# An antibody against a DUF5619 domain

The binder covers a patch of a bacterial DUF5619 domain-containing protein where a helix, strands and loops meet, mixing hydrophobic side chains with charged ones. All structures and binding outcomes here are computed predictions, not assay results.

Target sequence: MTACKALTREMLSKPIDVRSPSGTVDFQTARRLAEEKARERLAEPMLLAWYDREAGTYSPKVECCDEHKPGWLVYAESRGGDVTVSVDREAYVFVFRSGP

Starting antibody Fv: VH: QVQLVQSGAEVKKPGSSVKVSCKASGGTYSFVDIHWVRQAPGQGLEWMGIILLYVGQPYYNQRFKGRVTITADESTSTAYMELSSLRSEDTAVYYCARRPEPFPNGDGRPVWGQGTLVTVSS VL: DIVMTQTPLSLSVTPGQPASISCRSSQSLLGSKGYNYYHWYLQKPGQSPQLLIYEVKKRASGVPDRFSGSGSGTDFTLKISRVEAEDVGVYYCMQDYMDIYTFGQGTKLEIK

The two are predicted to dock like this:
């Protein structure tokens, strides 16, 4: 039987939407935009997980044991990830928490 | 599934530095974060810091900030902890540890390395 | 900083008798998504710490049912219903809220 379900927006808890100026950006630019947005809620954002839809890549590379959510999202939420930033309608997703 | 294997024991002189390695093996997604914890002889456990390997960003216990450098090489699944300006009170067993994969199907069991004894003596 | 305060620091028990260890945290360890960031470890002589109880009351794989955990909020208890010789070692409460590990001072359990 198959891999974990692909990410859907419904899996995200209160995502904060960010639109890039061009509507398409690379990972590093998307990350910077997301961190800037996260700093509106967190003094020292700690990136816990990310997802790149077009590249089909994500981190951390956690094997999914939850058939309802991707492993990287479950990991971030279990570590207290409570600020989720969606760049360009889930072209990228970043999950942050307060730093130590 | 995941095992953490640490480098061997070291004997160091005061004022020098030591670098302990921690290599993760097993599992497809085996290496996401590494904590470092030490234990002086007859004492309790003291957390030193963490690195998120896929981000490459370390975070330190402030009691060690300035003397501890935690790094990682994701291509080899290896984390490193370097402690500088060693003193006799830095004599301890140094552990690396990783949390298991996320729930709901795991039991939350952490994975600990075997420990690395660092002895600082003149 | 979260402080974990463990009592007692030393415990001497006749085999077959119960034992109880308490730990208090300086703040609640219950996360907004219901995750409990509170755990118990046993370090047997010469060994790495091993998990006994995670999330307050869940026994780790292979841990006998004579070990139980309870508590909520800031006050937590580990109980051993009948101490056996293999239970000697140092018991630590531990929190991992926000991926910062804080350990209690440890409770050394000895057999009389």
């Amino acid at each position: 039987m198959t891999a974990c379900k692909a990410l859907t927006r419904e899996m995200l808890s209160k995502p904060i939407d960010v639109r890039s100026p061009s509507g398409t950006v690379d990972f590093q630019t998307a990350r910077r935009l997301a961190e800037e947005k996260a700093r509106e809620r967190l003094a020292e954002p700690m990136l816990l997980a990310w997802y790149d839809r077009e590249a089909g890549t994500y981190s951390p590379k956690v094997e999914c044991c939850d058939e309802h959510k991707p492993g990287w999202l479950v990991y971030a939420e279990s570590r207290g990830g409570d600020v989720t930033v969606s760049v360009d309608r889930e072209a990228y997703v970043f999950v942050f928490r307060s730093g130590p | 599934q995941v095992q953490l294997v640490q480098s061997g024991a070291e004997v160091k002189k005061p004022g020098s530095s030591v670098k302990v390695s921690c290599k993760a093996s097993g599992g497809t997604y085996s290496f996401v974060d590494i904590h470092w914890v030490r234990q002086a002889p007859g004492q309790g456990l003291e957390w030193m810091g963490i690195i998120l390997l896929y981000v490459g960003q370390p975070y330190y216990n402030q009691r060690f900030k300035g003397r501890v450098t935690i790094t990682a090489d994701e291509s080899t699944s290896t984390a490193y902890m370097e402690l500088s300006s060693l003193r006799s009170e830095d004599t301890a067993v140094y552990y690396c540890a990783r949390r298991p994969e996320p729930f709901p199907n795991g039991d939350g069991r952490p994975v600990w390395g075997q420990g690395t004894l660092v002895t600082v003596s003149s | 900083d979260i402080v974990m305060t463990q009592t007692p620091l030393s415990l001497s028990v006749t085999p077959g008798q119960p034992a109880s260890i308490s730990c208090r945290s300086s703040q609640s360890l219950l996360g907004s998504k219901g995750y409990n960031y509170y755990h118990w470890y046993l370090q047997k002589p010469g060994q790495s710490p091993q998990l006994l109880i995670y999330e307050v009351k869940k026994r780790a794989s292979g841990v006998p049912d004579r070990f139980s955990g309870s508590g909520s909020g800031t006050d937590f208890t580990l109980k051993i219903s009948r101490v056996e010789a293999e239970d000697v070692g140092v018991y630590y409460c531990m929190q991992d809220y926000m991926d910062i590990y804080t350990f209690g001072q440890g409770t050394k359990l000895e057999i009389k």

Binder residues carry HC (heavy chain) or LC (light chain), and unprefixed residues belong to the target. Numbering is sequential along each chain.

At the start, the second HC loop lies against Met46, Leu47 and Leu48. HC Asp33 and LC Asp99 form salt bridges with Arg79, which also has the like-charged HC Arg99 nearby. Each variant is made from, and compared with, the best design so far.

## 1. HC Asp33Thr and Arg99Ser

HC Asp33Thr in CDR-H1 and HC Arg99Ser in CDR-H3 lower predicted affinity, so the starting design stays. The changes remove both an attractive and a repulsive charge beside Arg79. The variant cannot be placed reliably on the target, but losing the salt bridge may cost more than relieving the repulsion gains.

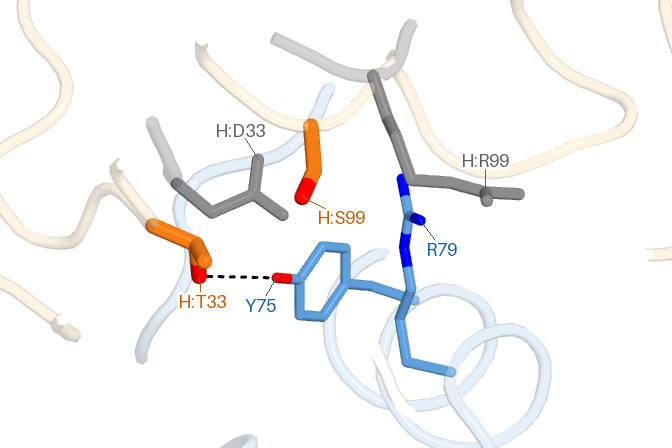
HC Asp33Thr and Arg99Ser, with old side chains gray, new ones orange, and target Tyr75 and Arg79 blue. The close-ups each come from a single predicted structure, whose polar contacts are dashed; the text counts only contacts that most of the models share.

## 2. HC Tyr54His, LC Asp99Gly

Predicted affinity is higher with HC Tyr54His in CDR-H2 and LC Asp99Gly in CDR-L3, and both are kept. The smaller histidine ring preserves the hydrogen bond to the Leu48 backbone and the contacts with Ser59 and Pro60, while trading packing against Leu48 for Tyr75. Glycine gives up the salt bridges to Arg79 and Arg97, which suggests that a charge here is dispensable.

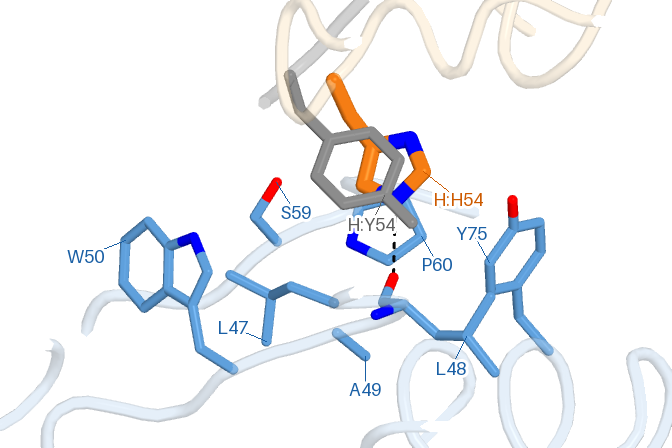
HC Tyr54His among Leu48, Ser59, Pro60 and Tyr75.

## 3. HC Val32Leu and Asp107Leu

HC Val32Leu in CDR-H1 and HC Asp107Leu in CDR-H3 raise predicted affinity and carry forward. Valine touched Pro60 and Tyr75, whereas HC Leu32 rests on Tyr75 alone. Its neighbour HC Asp33 gains a hydrogen bond to that tyrosine, a possible source of the improvement. HC position 107 makes no lasting contact before or after the change.

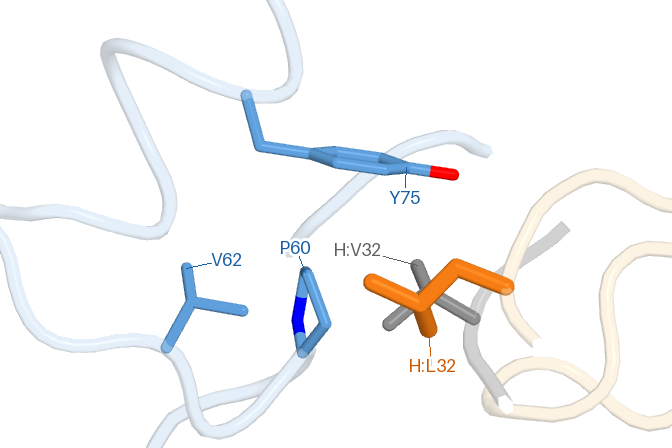
HC Val32Leu beside Pro60, Val62 and Tyr75.

## 4. HC Leu52Trp, LC Gly99Asn and Ile100Met

Combining HC Leu52Trp with LC Gly99Asn and Ile100Met gives lower predicted affinity, and the variant is dropped. The CDR-H2 tryptophan keeps Met46 and reaches Arg97, while the asparagine only grazes Arg97. LC Met100 loses the isoleucine's contact with Pro100, and HC Trp47 also leaves that proline. This lost hydrophobic packing may outweigh the gains, which include a hydrogen bond from LC Ser32 to Asp82.

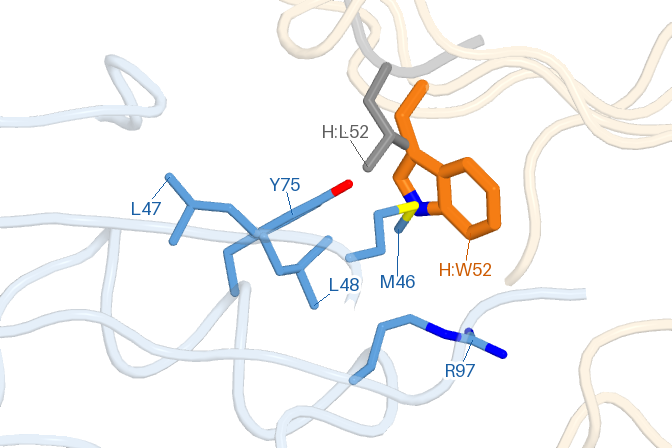
HC Leu52Trp near Met46, Leu48 and Arg97.

## 5. HC Phe31Asn, Val55Leu and Phe103Tyr

With HC Phe31Asn, Val55Leu and Phe103Tyr, predicted affinity is higher, making this the best design so far. HC Leu55 packs against Leu47 and Leu48, which the shorter valine only brushed, plausibly a better hydrophobic fit. HC Tyr103 keeps Val74 but exchanges Val62 and Tyr75 for Cys65. Neither residue at HC position 31 holds a contact.

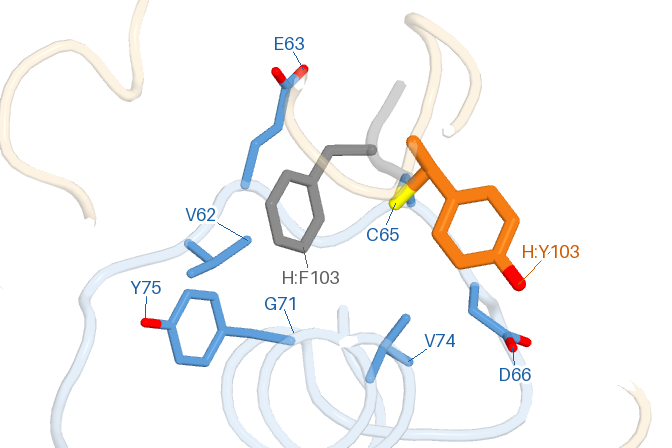
HC Phe103Tyr with Val62, Cys65, Val74 and Tyr75.

## 6. HC His54Tyr and Tyr59Pro

Predicted affinity is much lower after HC His54Tyr and Tyr59Pro, and neither is kept. No dependable binding arrangement emerges. HC Tyr59 had touched Met46 and Pro100 and hydrogen-bonded to the Leu47 backbone. Proline lacks its reach and constrains the chain. Since the starting design accommodated HC Tyr54, the proline is the likelier cause.

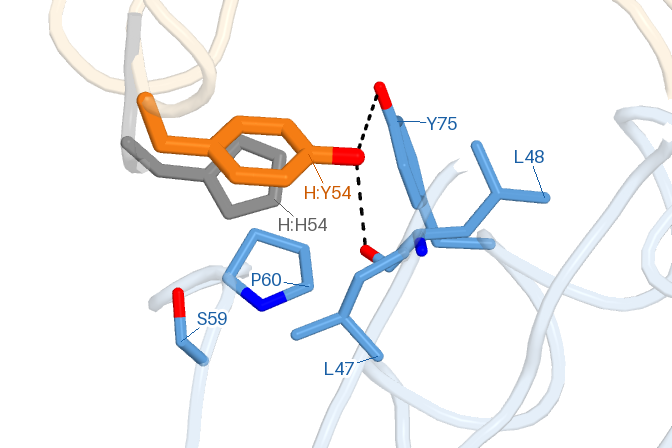
HC His54Tyr beside Leu48, Ser59, Pro60 and Tyr75.

## 7. HC Asp33Phe and Arg99Trp, LC Lys33Thr

The variant with HC Asp33Phe, HC Arg99Trp and LC Lys33Thr has far lower predicted affinity and is discarded. Phenylalanine cannot replace the aspartate's bonds to Tyr75 and Arg79, and tryptophan loses the arginine's hydrogen bond to the Ser78 backbone. LC Thr33 meets Glu77, but the binder shifts, and CDR-H2 loses contacts with Met46, Leu48 and Pro60. The large rings probably fit this polar site poorly.

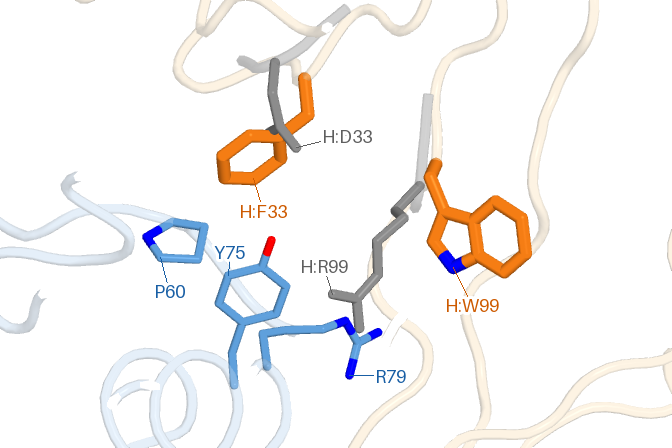
HC Asp33Phe and Arg99Trp near Pro60, Tyr75 and Arg79, with the old binder overlaid on the new pose.

## 8. HC His54Phe and Pro102Tyr, LC Tyr37Thr

HC His54Phe, HC Pro102Tyr and LC Tyr37Thr sharply lower predicted affinity and are set aside. Previously, the histidine bonded to the Leu48 backbone, the proline rested on Val74, and the CDR-L1 tyrosine bonded to the Glu77 backbone. Phenylalanine has no polar side-chain group and threonine has little reach, but the new placement is too uncertain to show what matters.

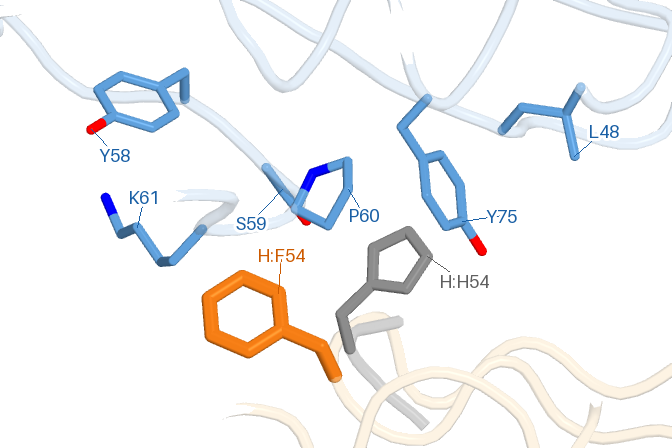
HC His54Phe among Leu48, Ser59, Pro60 and Tyr75.

## 9. HC Thr28Ile, Asp33Leu and Arg99Ser

Together, HC Thr28Ile, Asp33Leu and Arg99Ser give much lower predicted affinity and are not retained. Leucine lies against Arg79 but forms neither the salt bridge nor the hydrogen bond to Tyr75. Serine loses the bond to the Ser78 backbone, and HC position 28 stays out of contact. Packing alone seems a poor substitute for these polar interactions.

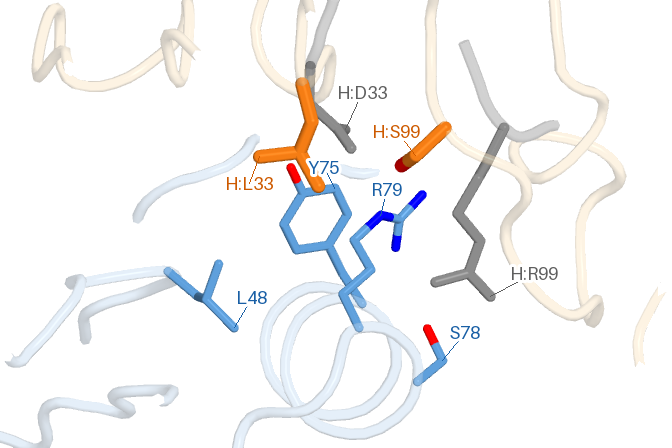
HC Asp33Leu and Arg99Ser near Tyr75, Ser78 and Arg79.

## 10. LC Tyr97Ser, Met98Asp and Gly99Met

Predicted affinity rises with LC Tyr97Ser, Met98Asp and Gly99Met, and these CDR-L3 changes carry forward. Where glycine offered almost nothing, the flexible methionine packs against Met46, Arg79 and Arg97, perhaps using the arginines' nonpolar stems. The backbone hydrogen bond to Arg97 passes from LC Met98 to LC Ser97, and LC Asp98 makes little contact. LC Tyr37 now bonds to the Ser78 backbone in place of HC Arg99.

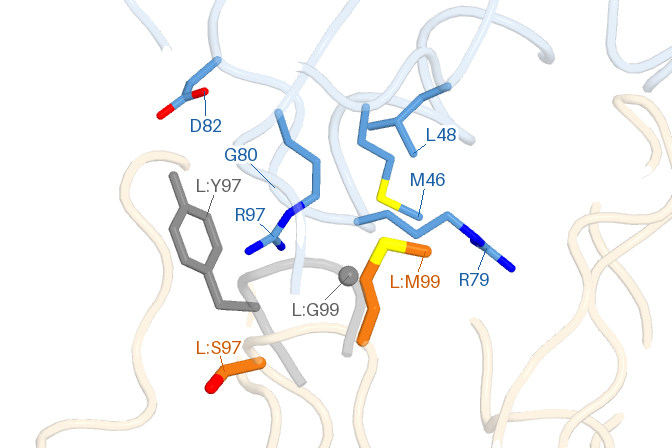
LC Gly99Met and Tyr97Ser with Met46, Arg79, Gly80 and Arg97.

## 11. HC Pro58Ala, LC Tyr37Lys

HC Pro58Ala with LC Tyr37Lys lowers predicted affinity, so both are dropped. Lysine preserves the hydrogen bond to the Ser78 backbone but not the ring's packing against that residue, suggesting that the bond alone is insufficient. HC position 58 has no stable contact either way, though removing proline could loosen CDR-H2.

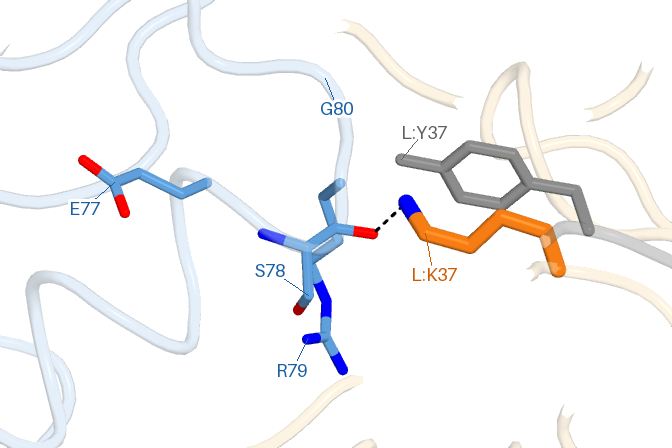
LC Tyr37Lys beside Glu77, Ser78, Arg79 and Gly80.

## 12. HC Arg99Asp and Pro100Ala

Predicted affinity is lower with HC Arg99Asp and Pro100Ala, and the best design so far stands. Aspartate turns repulsion from Arg79 into a salt bridge, and the alanine backbone bonds to Arg79 too. However, HC Glu101 loses its own salt bridge to Arg79, and HC Pro102 moves from Ser78 to Val62 and Tyr75. Rearranging CDR-H3 may cost more than the new pairing returns.

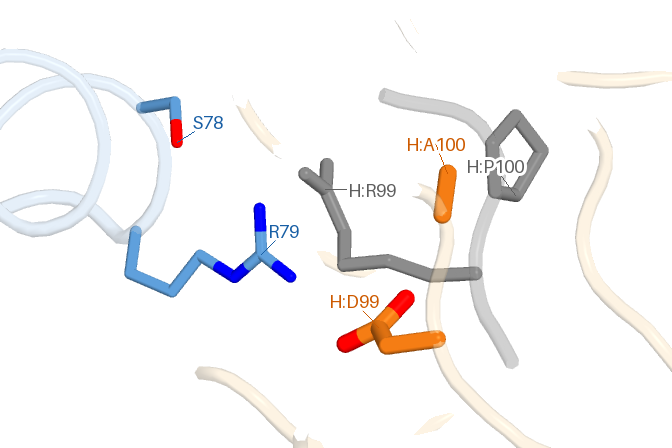
HC Arg99Asp and Pro100Ala near Ser78 and Arg79.

## 13. HC Tyr29Phe, Arg99Asp and Pro110Asp

HC Tyr29Phe, Arg99Asp and Pro110Asp yield lower predicted affinity and are left behind. HC Asp99 again pairs with Arg79, while HC Asp110 finds no target partner and HC Phe29 loses the tyrosine's contact with Val62. The binder shifts, gaining hydrogen bonds to Ser59 and Lys61 but pulling HC Leu32 off Pro60 and Tyr75. The new bonds apparently do not repay the lost packing.

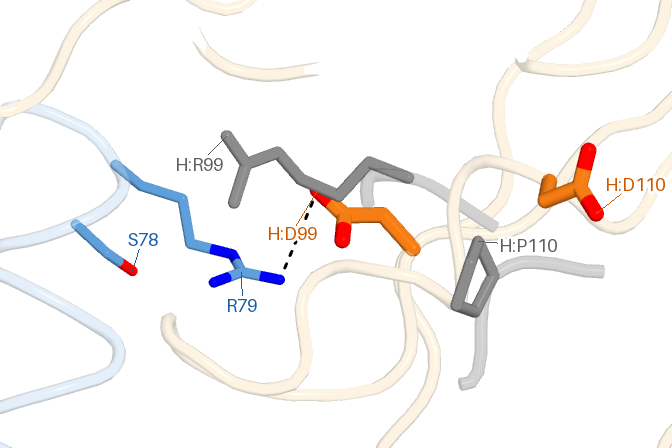
HC Arg99Asp and Pro110Asp, shown with Ser78 and Arg79.

## 14. HC His54Asn and Tyr103Arg, LC Met99Trp

Predicted affinity falls steeply with HC His54Asn, HC Tyr103Arg and LC Met99Trp, so none is kept. Asparagine bonds to Ser59 but loses the Leu48 backbone and Tyr75. Arginine gives up the hydrophobic contact with Val74, and HC Glu101 parts from Arg79. These losses seem to outweigh the tryptophan's added packing against Leu48 and its hydrogen bond to the Arg79 backbone.

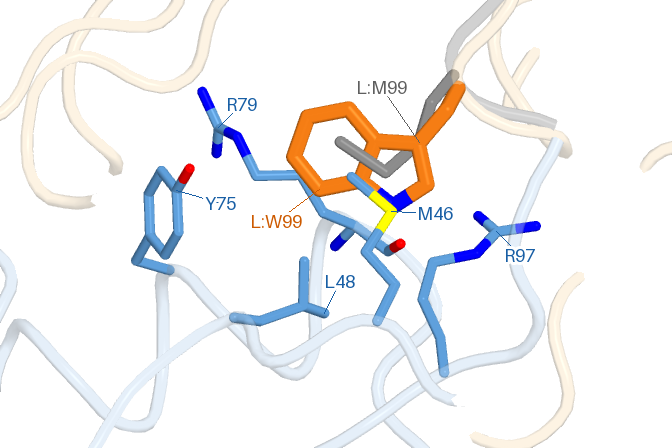
LC Met99Trp among Met46, Leu48, Arg79 and Arg97.

## 15. HC Tyr29Phe, LC Tyr35Ser

The pair HC Tyr29Phe and LC Tyr35Ser gives lower predicted affinity and is not adopted. Phenylalanine again loses Val62, and the small CDR-L1 serine no longer covers Glu77 and Ser78. The binder shifts, gaining HC hydrogen bonds but losing the packing of HC Leu32 and the bond from LC Tyr37 to Ser78. Variant 13 changed contacts similarly, hinting that the HC Tyr29 hydroxyl helps hold the position.

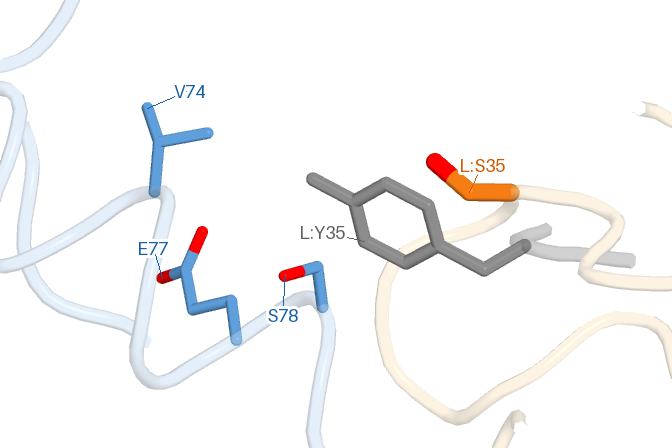
LC Tyr35Ser beside Val74, Glu77 and Ser78.

## The best design and what the target wants

Variant 10 is the best overall, with much higher predicted affinity than the start and a confidently modelled interface. It carries HC Phe31Asn, Val32Leu, Tyr54His, Val55Leu, Phe103Tyr and Asp107Leu, plus LC Tyr97Ser, Met98Asp and Asp99Met.

Final sequence: VH: QVQLVQSGAEVKKPGSSVKVSCKASGGTYSNLDIHWVRQAPGQGLEWMGIILLHLGQPYYNQRFKGRVTITADESTSTAYMELSSLRSEDTAVYYCARRPEPYPNGLGRPVWGQGTLVTVSS VL: DIVMTQTPLSLSVTPGQPASISCRSSQSLLGSKGYNYYHWYLQKPGQSPQLLIYEVKKRASGVPDRFSGSGSGTDFTLKISRVEAEDVGVYYCMQDSDMIYTFGQGTKLEIK

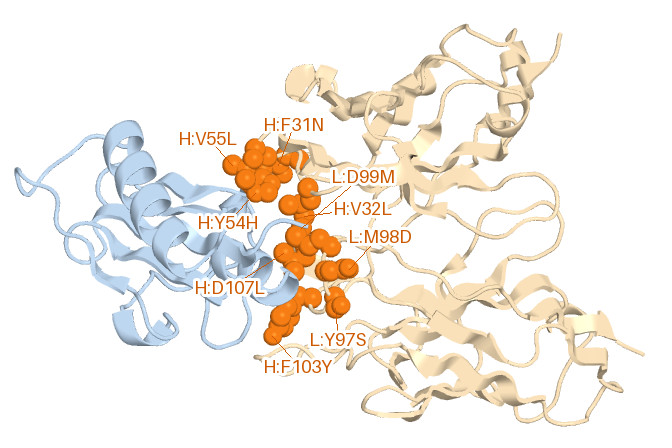
The final complex, with the target pale blue, the binder pale orange and side chains that differ from the start as orange spheres.

Because the changes came in groups, preferences at single positions are inferences. The predictions favor a polar centre, with HC Asp33 bonding to Tyr75 and Arg79, HC Glu101 pairing with Arg79, and HC His54 bonding to the Leu48 backbone.

Around it, they favor aliphatic side chains: HC Leu52, HC Leu55 and LC Met99 along the Met46 to Leu48 strand, HC Leu32 and HC Leu107 against Tyr75, and LC Ile100 on Pro100. Tyrosines suit HC position 29 at Val62, and HC position 103 and LC positions 35 and 37 along the helix.

The predictions argue against removing the HC Asp33 carboxylate, replacing those tyrosines, or crowding the interface with tryptophan. Even a new salt bridge from HC position 99 to Arg79 brings no predicted gain when established contacts are lost alongside it.